# A minibinder against an AraC family transcriptional regulator

The starting design is a helical minibinder of 63 residues, set against a helical surface of an AraC family transcriptional regulator from Pseudomonadota.

Starting design: HSKFEEPQKQVFLELIEVLRNSKGEEDFKRILRGFSPNFLRRFYKFLYGSSEGAEEWLDWVWS

Target: MVTVVPEVFPCEQDRTQFQHFAELPGIELYQAHISRYAFEPHIHEAFGIGTIESGAQRFRYRGTNYVAPVHSLVMINPDELHTGESACAEGWRYRMIYIDPAEMDRLTGDRNWWFSDALRTDARLAQPFSHALAQMWQAQSALERQGALLDLLEWLRPLA

On binder helix 1, P7 rests on target L107, Q8 and V11 meet L150, and V11, E14 and L15 gather around L143. In a binder loop, F35 lies across target L143, E144 and G147, while S36 hydrogen bonds to D151. From helix 3, F39 covers target G147 and R42 forms a salt bridge with D151.

All structures and binding effects here are computed, and would need experiments to confirm them. Every substitution is in the binder, and each mutant is compared with the incumbent, the best design so far.

## Helices 1 and 3

Which way does binding move with P7->F?

Prediction: Sharply upward. Proline touches only target L107, whereas phenylalanine also reaches Q146, L149 and L150. Nearby, binder K3 gains a salt bridge to D105 and contact with T108, and binder F4 meets L150. The ring probably fills a hydrophobic patch, and removing proline may also steady helix 1. This mutant becomes the incumbent.

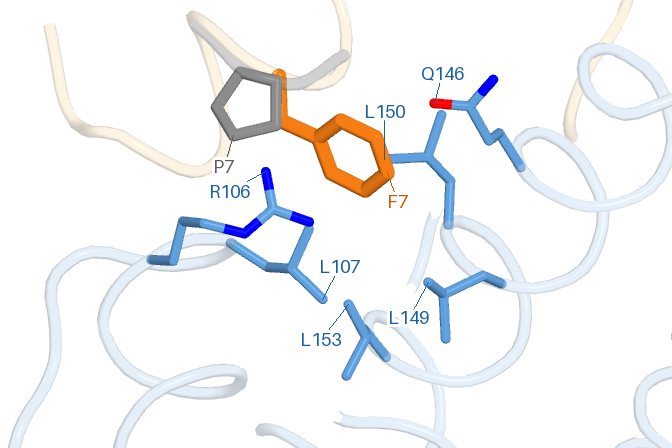
P7->F beside target L107, Q146, L149 and L150, with the old side chain gray, the new one orange and target residues blue. Throughout, dashed lines are the polar contacts of just the one model drawn; the text goes by what most predictions agree on, which may be fewer bonds.

Does F39->T improve or worsen binding?

Prediction: It worsens it greatly. Threonine hydrogen bonds to target D151 but gives up the ring's packing on G147 and L150. Glycine leaves room for a broad side chain to lie against the target helix, and a small polar one probably cannot cover that space. F39 stays.

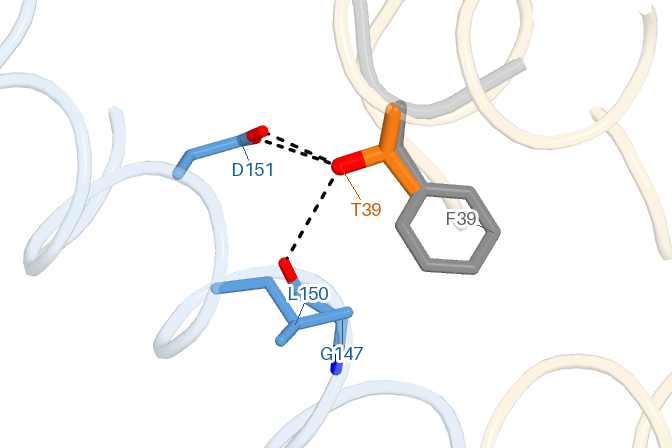
F39->T with target G147, L150 and D151.

Tighter or looser binding after F4->L?

Prediction: Neither, really. Leucine in helix 1 keeps the backbone hydrogen bond to target L107 and the contact with T108, but loses L150 and L153. The binder's K3–D105 salt bridge and F39–L150 contact also lapse. These losses appear tolerable, and the incumbent stands.

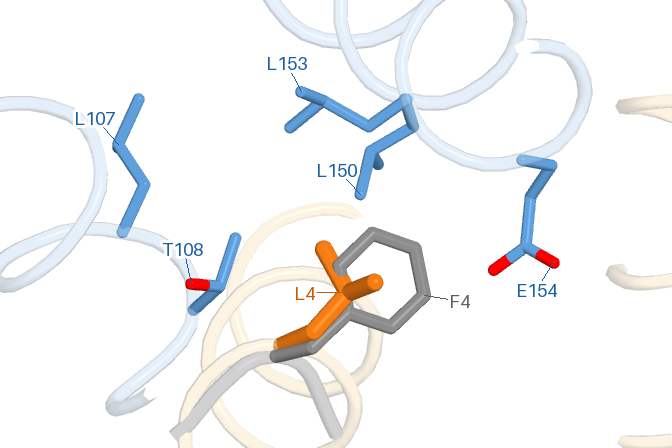
F4->L with target L107, T108, L150 and L153.

Would swapping the incumbent for N38->F improve binding?

Prediction: Yes, an improvement. Asparagine in helix 3 has no lasting contact with the target, while phenylalanine lies against D151, E154 and W155. Binder F4 also reaches R157. The ring likely buries surface on the tryptophan and along the acidic side chains. The incumbent now carries P7->F/N38->F.

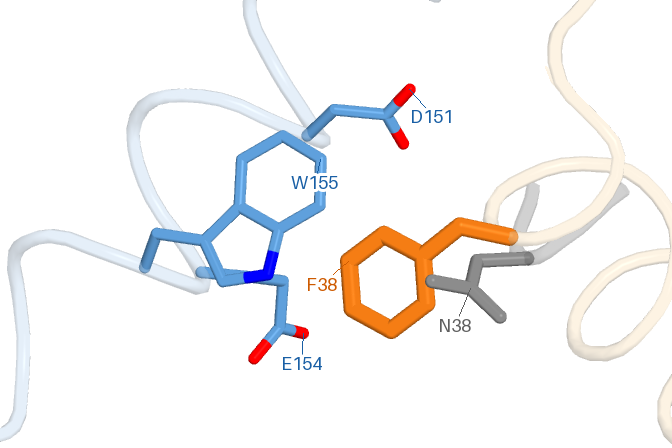
N38->F with target D151, E154 and W155.

## Around target T108, L143, E144 and D151

In which direction does S2->E shift binding?

Prediction: No directional change. Serine in the N-terminal loop only grazes target T108, and glutamate finds no stable partner. Binder K3 also slips off T108. Position 2 seems to contribute little, and S2 stays.

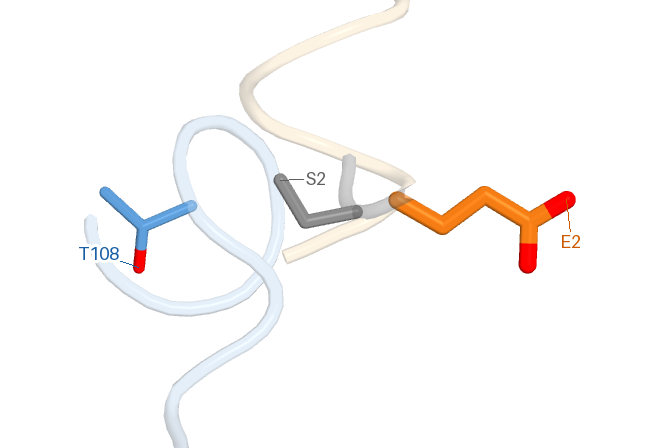
S2->E near target T108.

Does E14->S help or hurt binding?

Prediction: Neither; it looks neutral. Both side chains touch target L143 from helix 1, and binder V11 picks up Q146. Leucine offers a charge nothing to pair with, which may explain why the carboxylate is dispensable. E14 is retained.

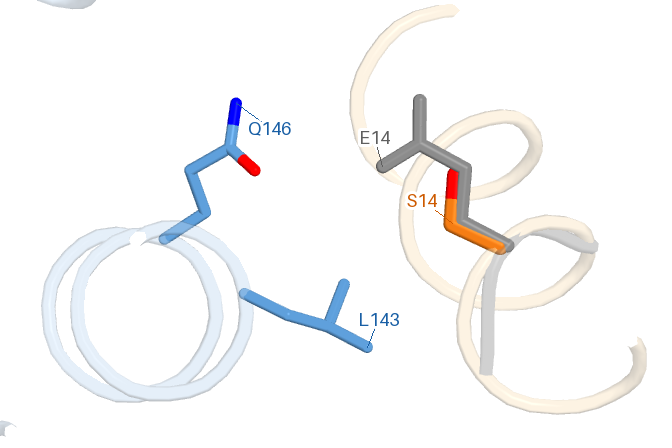
E14->S with target L143 and Q146.

Is binding tighter or looser with R42->K?

Prediction: About the same. Arginine's salt bridge to target D151 gives way to lysine packing and pairing with E154. Binder V11 gains L143, while the K3–D105 and F4–R157 contacts disappear. Either acid seems an adequate partner for a positive charge on helix 3. R42 stays.

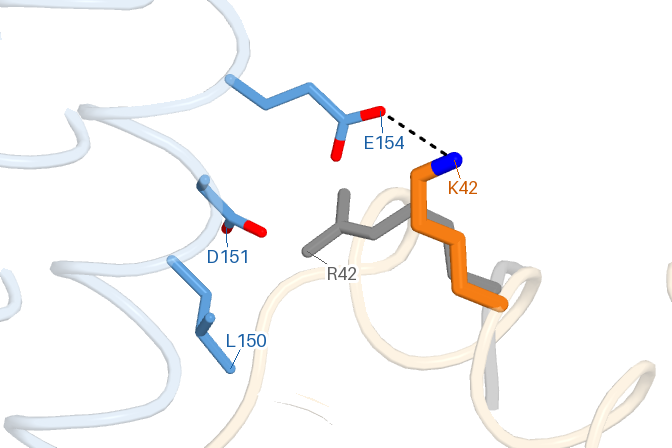
R42->K with target L150, D151 and E154.

Would K3->R bind better than the incumbent?

Prediction: No, it is a lateral change. Arginine keeps lysine's salt bridge to target D105 and its contacts with T108 and G109, and adds a hydrogen bond to the D105 backbone. Water probably competes for such bonds at the start of helix 1. K3 remains.

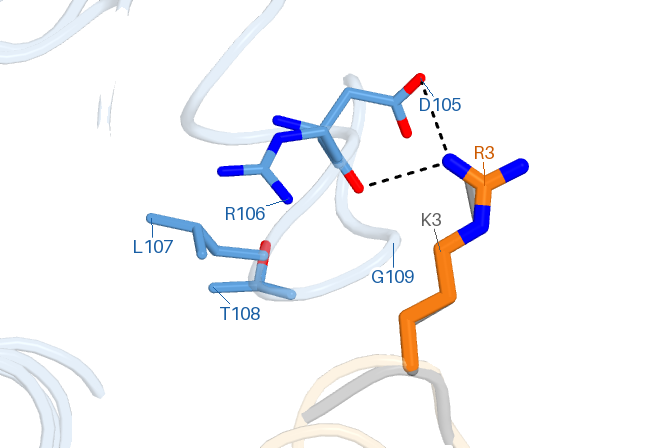
K3->R with target D105, T108 and G109.

Which way does G34->K take binding?

Prediction: Neither up nor down. Glycine in helix 2 brushes target E144, and lysine settles against it without forming a salt bridge. Bringing opposite charges close is apparently not enough here. G34 is kept.

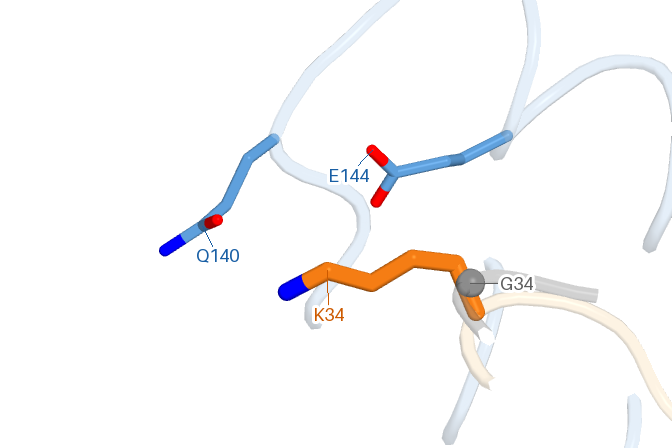
G34->K with target Q140 and E144.

## The aromatic side chains and the N-terminal end

Does F39->H strengthen or weaken binding?

Prediction: It weakens it greatly. Histidine still sits over target G147, but binder R42 loses its salt bridge to D151. The contacts alone hardly explain so large a drop. Taken with threonine, the result suggests that this site needs a large nonpolar face, which a smaller, polar ring cannot supply. F39 stays.

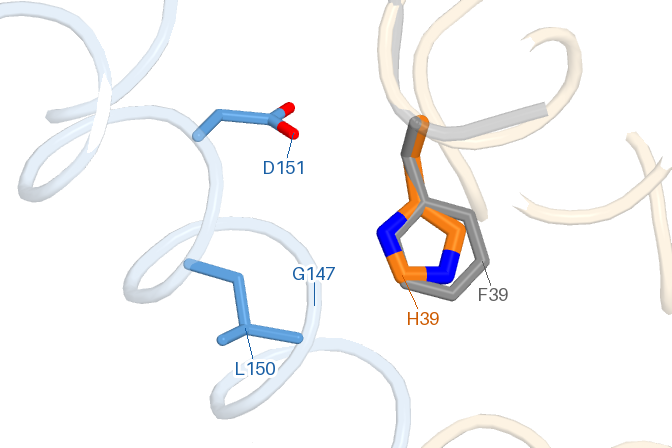
F39->H with target G147, L150 and D151.

Tighter or looser after F7->M?

Prediction: Looser. Methionine keeps target L107, Q146 and L150 but misses L149. Binder K3 and F4 both leave T108, although V11 gains L143. A flexible chain probably fills the patch less firmly than a flat ring. F7 stays.

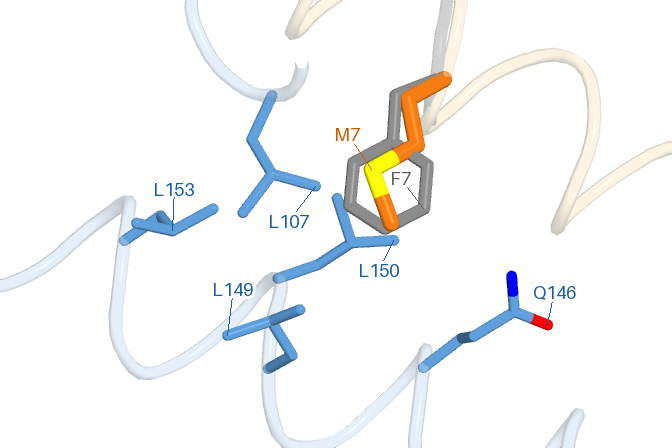
F7->M with target L107, Q146, L149 and L150.

With F38 now present, would F4->L improve on the incumbent?

Prediction: No, it is again a sideways move. Leucine holds target T108 and L153 but loses L150, E154, R157 and the backbone hydrogen bond to L107. Binder K3 loses its salt bridge, and V11 gains L143. The contacts do not reveal why so much can go at so little cost. F4 is retained.

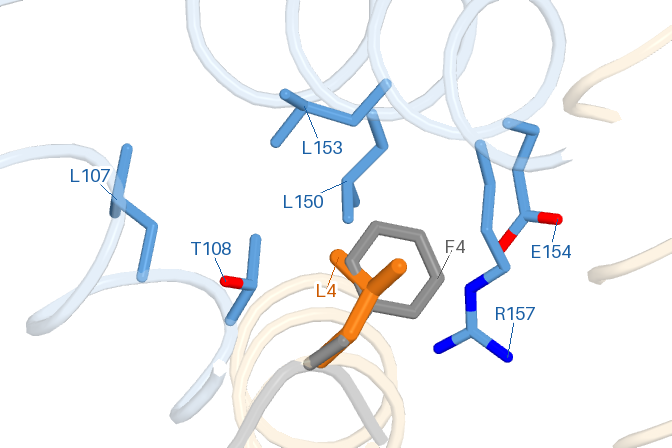
F4->L with target L107, T108, L150, L153, E154 and R157.

What direction does binding take with F7->Y?

Prediction: It holds level. Tyrosine keeps target L107, Q146 and L150, loses L149 and adds a hydrogen bond to Q146. Since methionine also misses L149, the aromatic ring may matter more than that particular contact. The incumbent keeps F7.

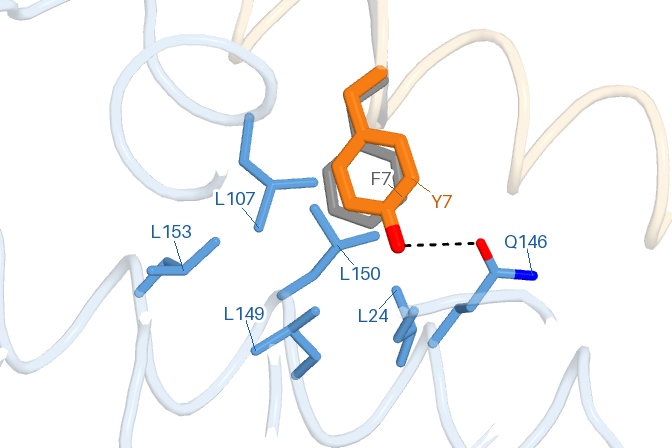
F7->Y with target L107, Q146, L149 and L150.

Does K3->V improve or worsen binding?

Prediction: Neither. Valine still touches target T108 and G109 but cannot form the salt bridge to D105. That charge pair therefore seems to add little, consistent with its loss in other neutral mutants. K3 stays.

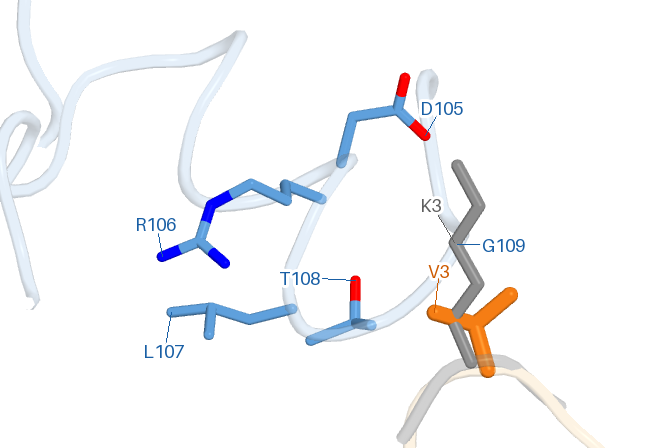
K3->V with target D105, T108 and G109.

Does F38->Q make binding tighter or looser?

Prediction: Looser. Glutamine replaces the ring's packing on target D151, E154 and W155 with a hydrogen bond to W155. Binder F4 loses R157, and V11 gains L143. The polar bond apparently cannot repay the lost surface, so F38 remains.

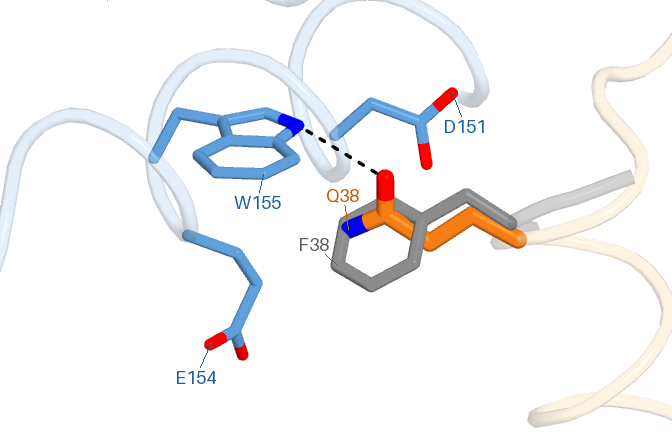
F38->Q with target D151, E154 and W155.

Would F7->I be an advance on the incumbent?

Prediction: No, a setback. Isoleucine reaches only target L107, abandoning Q146, L149 and L150. Binder K3 loses D105 and T108, and F4 also leaves T108. Hydrophobicity alone seems insufficient when the side chain is too short to span the patch. F7 is kept.

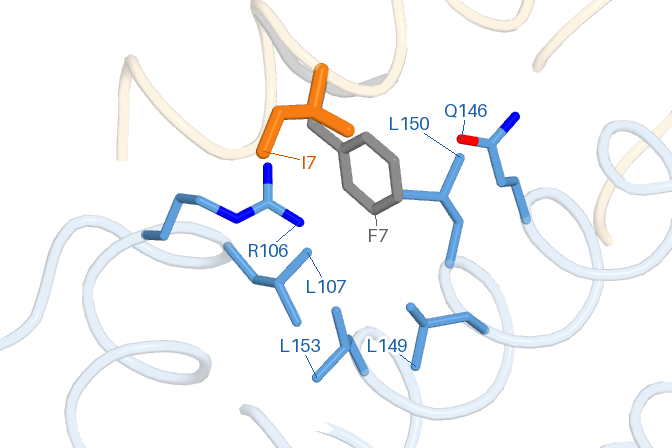
F7->I with target L107, Q146, L149 and L150.

Which way does binding go with F38->D?

Prediction: Downward. Aspartate loses the packing on target D151, E154 and W155 and makes no lasting contact in return. Like the original asparagine, it is short and polar, and the neighbouring acids may also repel it. F38 stays.

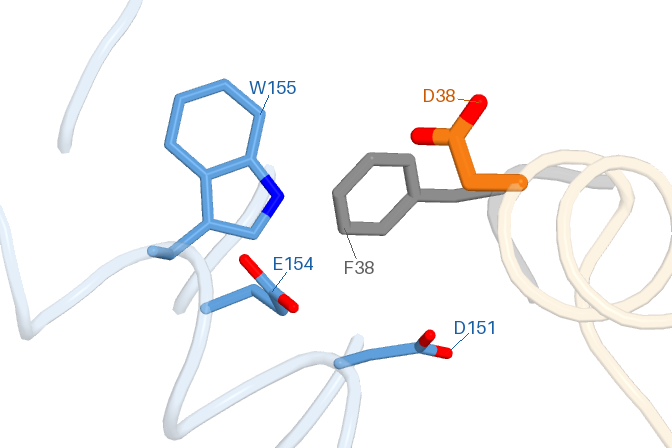
F38->D with target D151, E154 and W155.

Is K3->Q good or bad for binding?

Prediction: Neither; it looks neutral. Glutamine keeps only the contact with target G109, giving up T108 and the D105 salt bridge. Along with arginine and valine, it suggests that position 3 is permissive. The incumbent is unchanged.

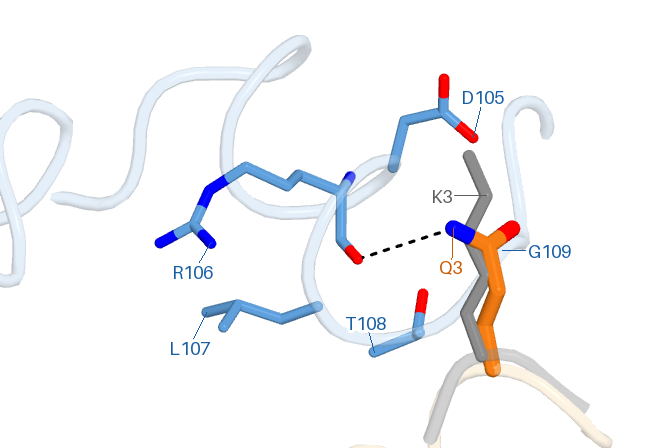
K3->Q with target D105, T108 and G109.

## What the target wants from a binder

The best design overall carries P7->F/N38->F. It is predicted to bind far better than the starting design, with a confidently modelled interface.

Final design: HSKFEEFQKQVFLELIEVLRNSKGEEDFKRILRGFSPFFLRRFYKFLYGSSEGAEEWLDWVWS

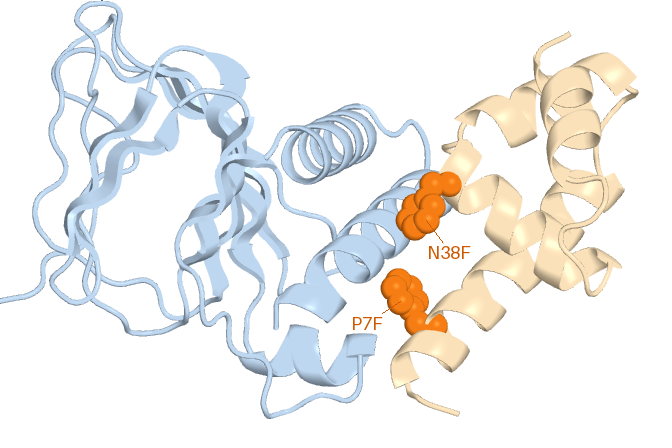
The final complex, with the target pale blue, the binder pale orange and the substituted side chains F7 and F38 as orange spheres.

The predictions favor large rings at binder positions 7, 38 and 39. Position 7 suits phenylalanine or tyrosine, spanning target L107, Q146 and L150. Position 38 suits phenylalanine against D151, E154 and W155, and position 39 suits phenylalanine over G147. Binder Q8, V11, L15, F35 and S36 complete the interface, though their preferences are untested.

There is more freedom elsewhere. Binder position 4 accepts phenylalanine or leucine, position 42 accepts arginine or lysine beside the target's acids, and positions 2, 3, 14 and 34 tolerate the substitutions tried.

The predictions argue against proline, methionine or isoleucine at position 7, small or polar side chains at 38, and threonine or histidine at 39. Above all, they disfavor trading the broad packing of F38 or F39 for a hydrogen bond.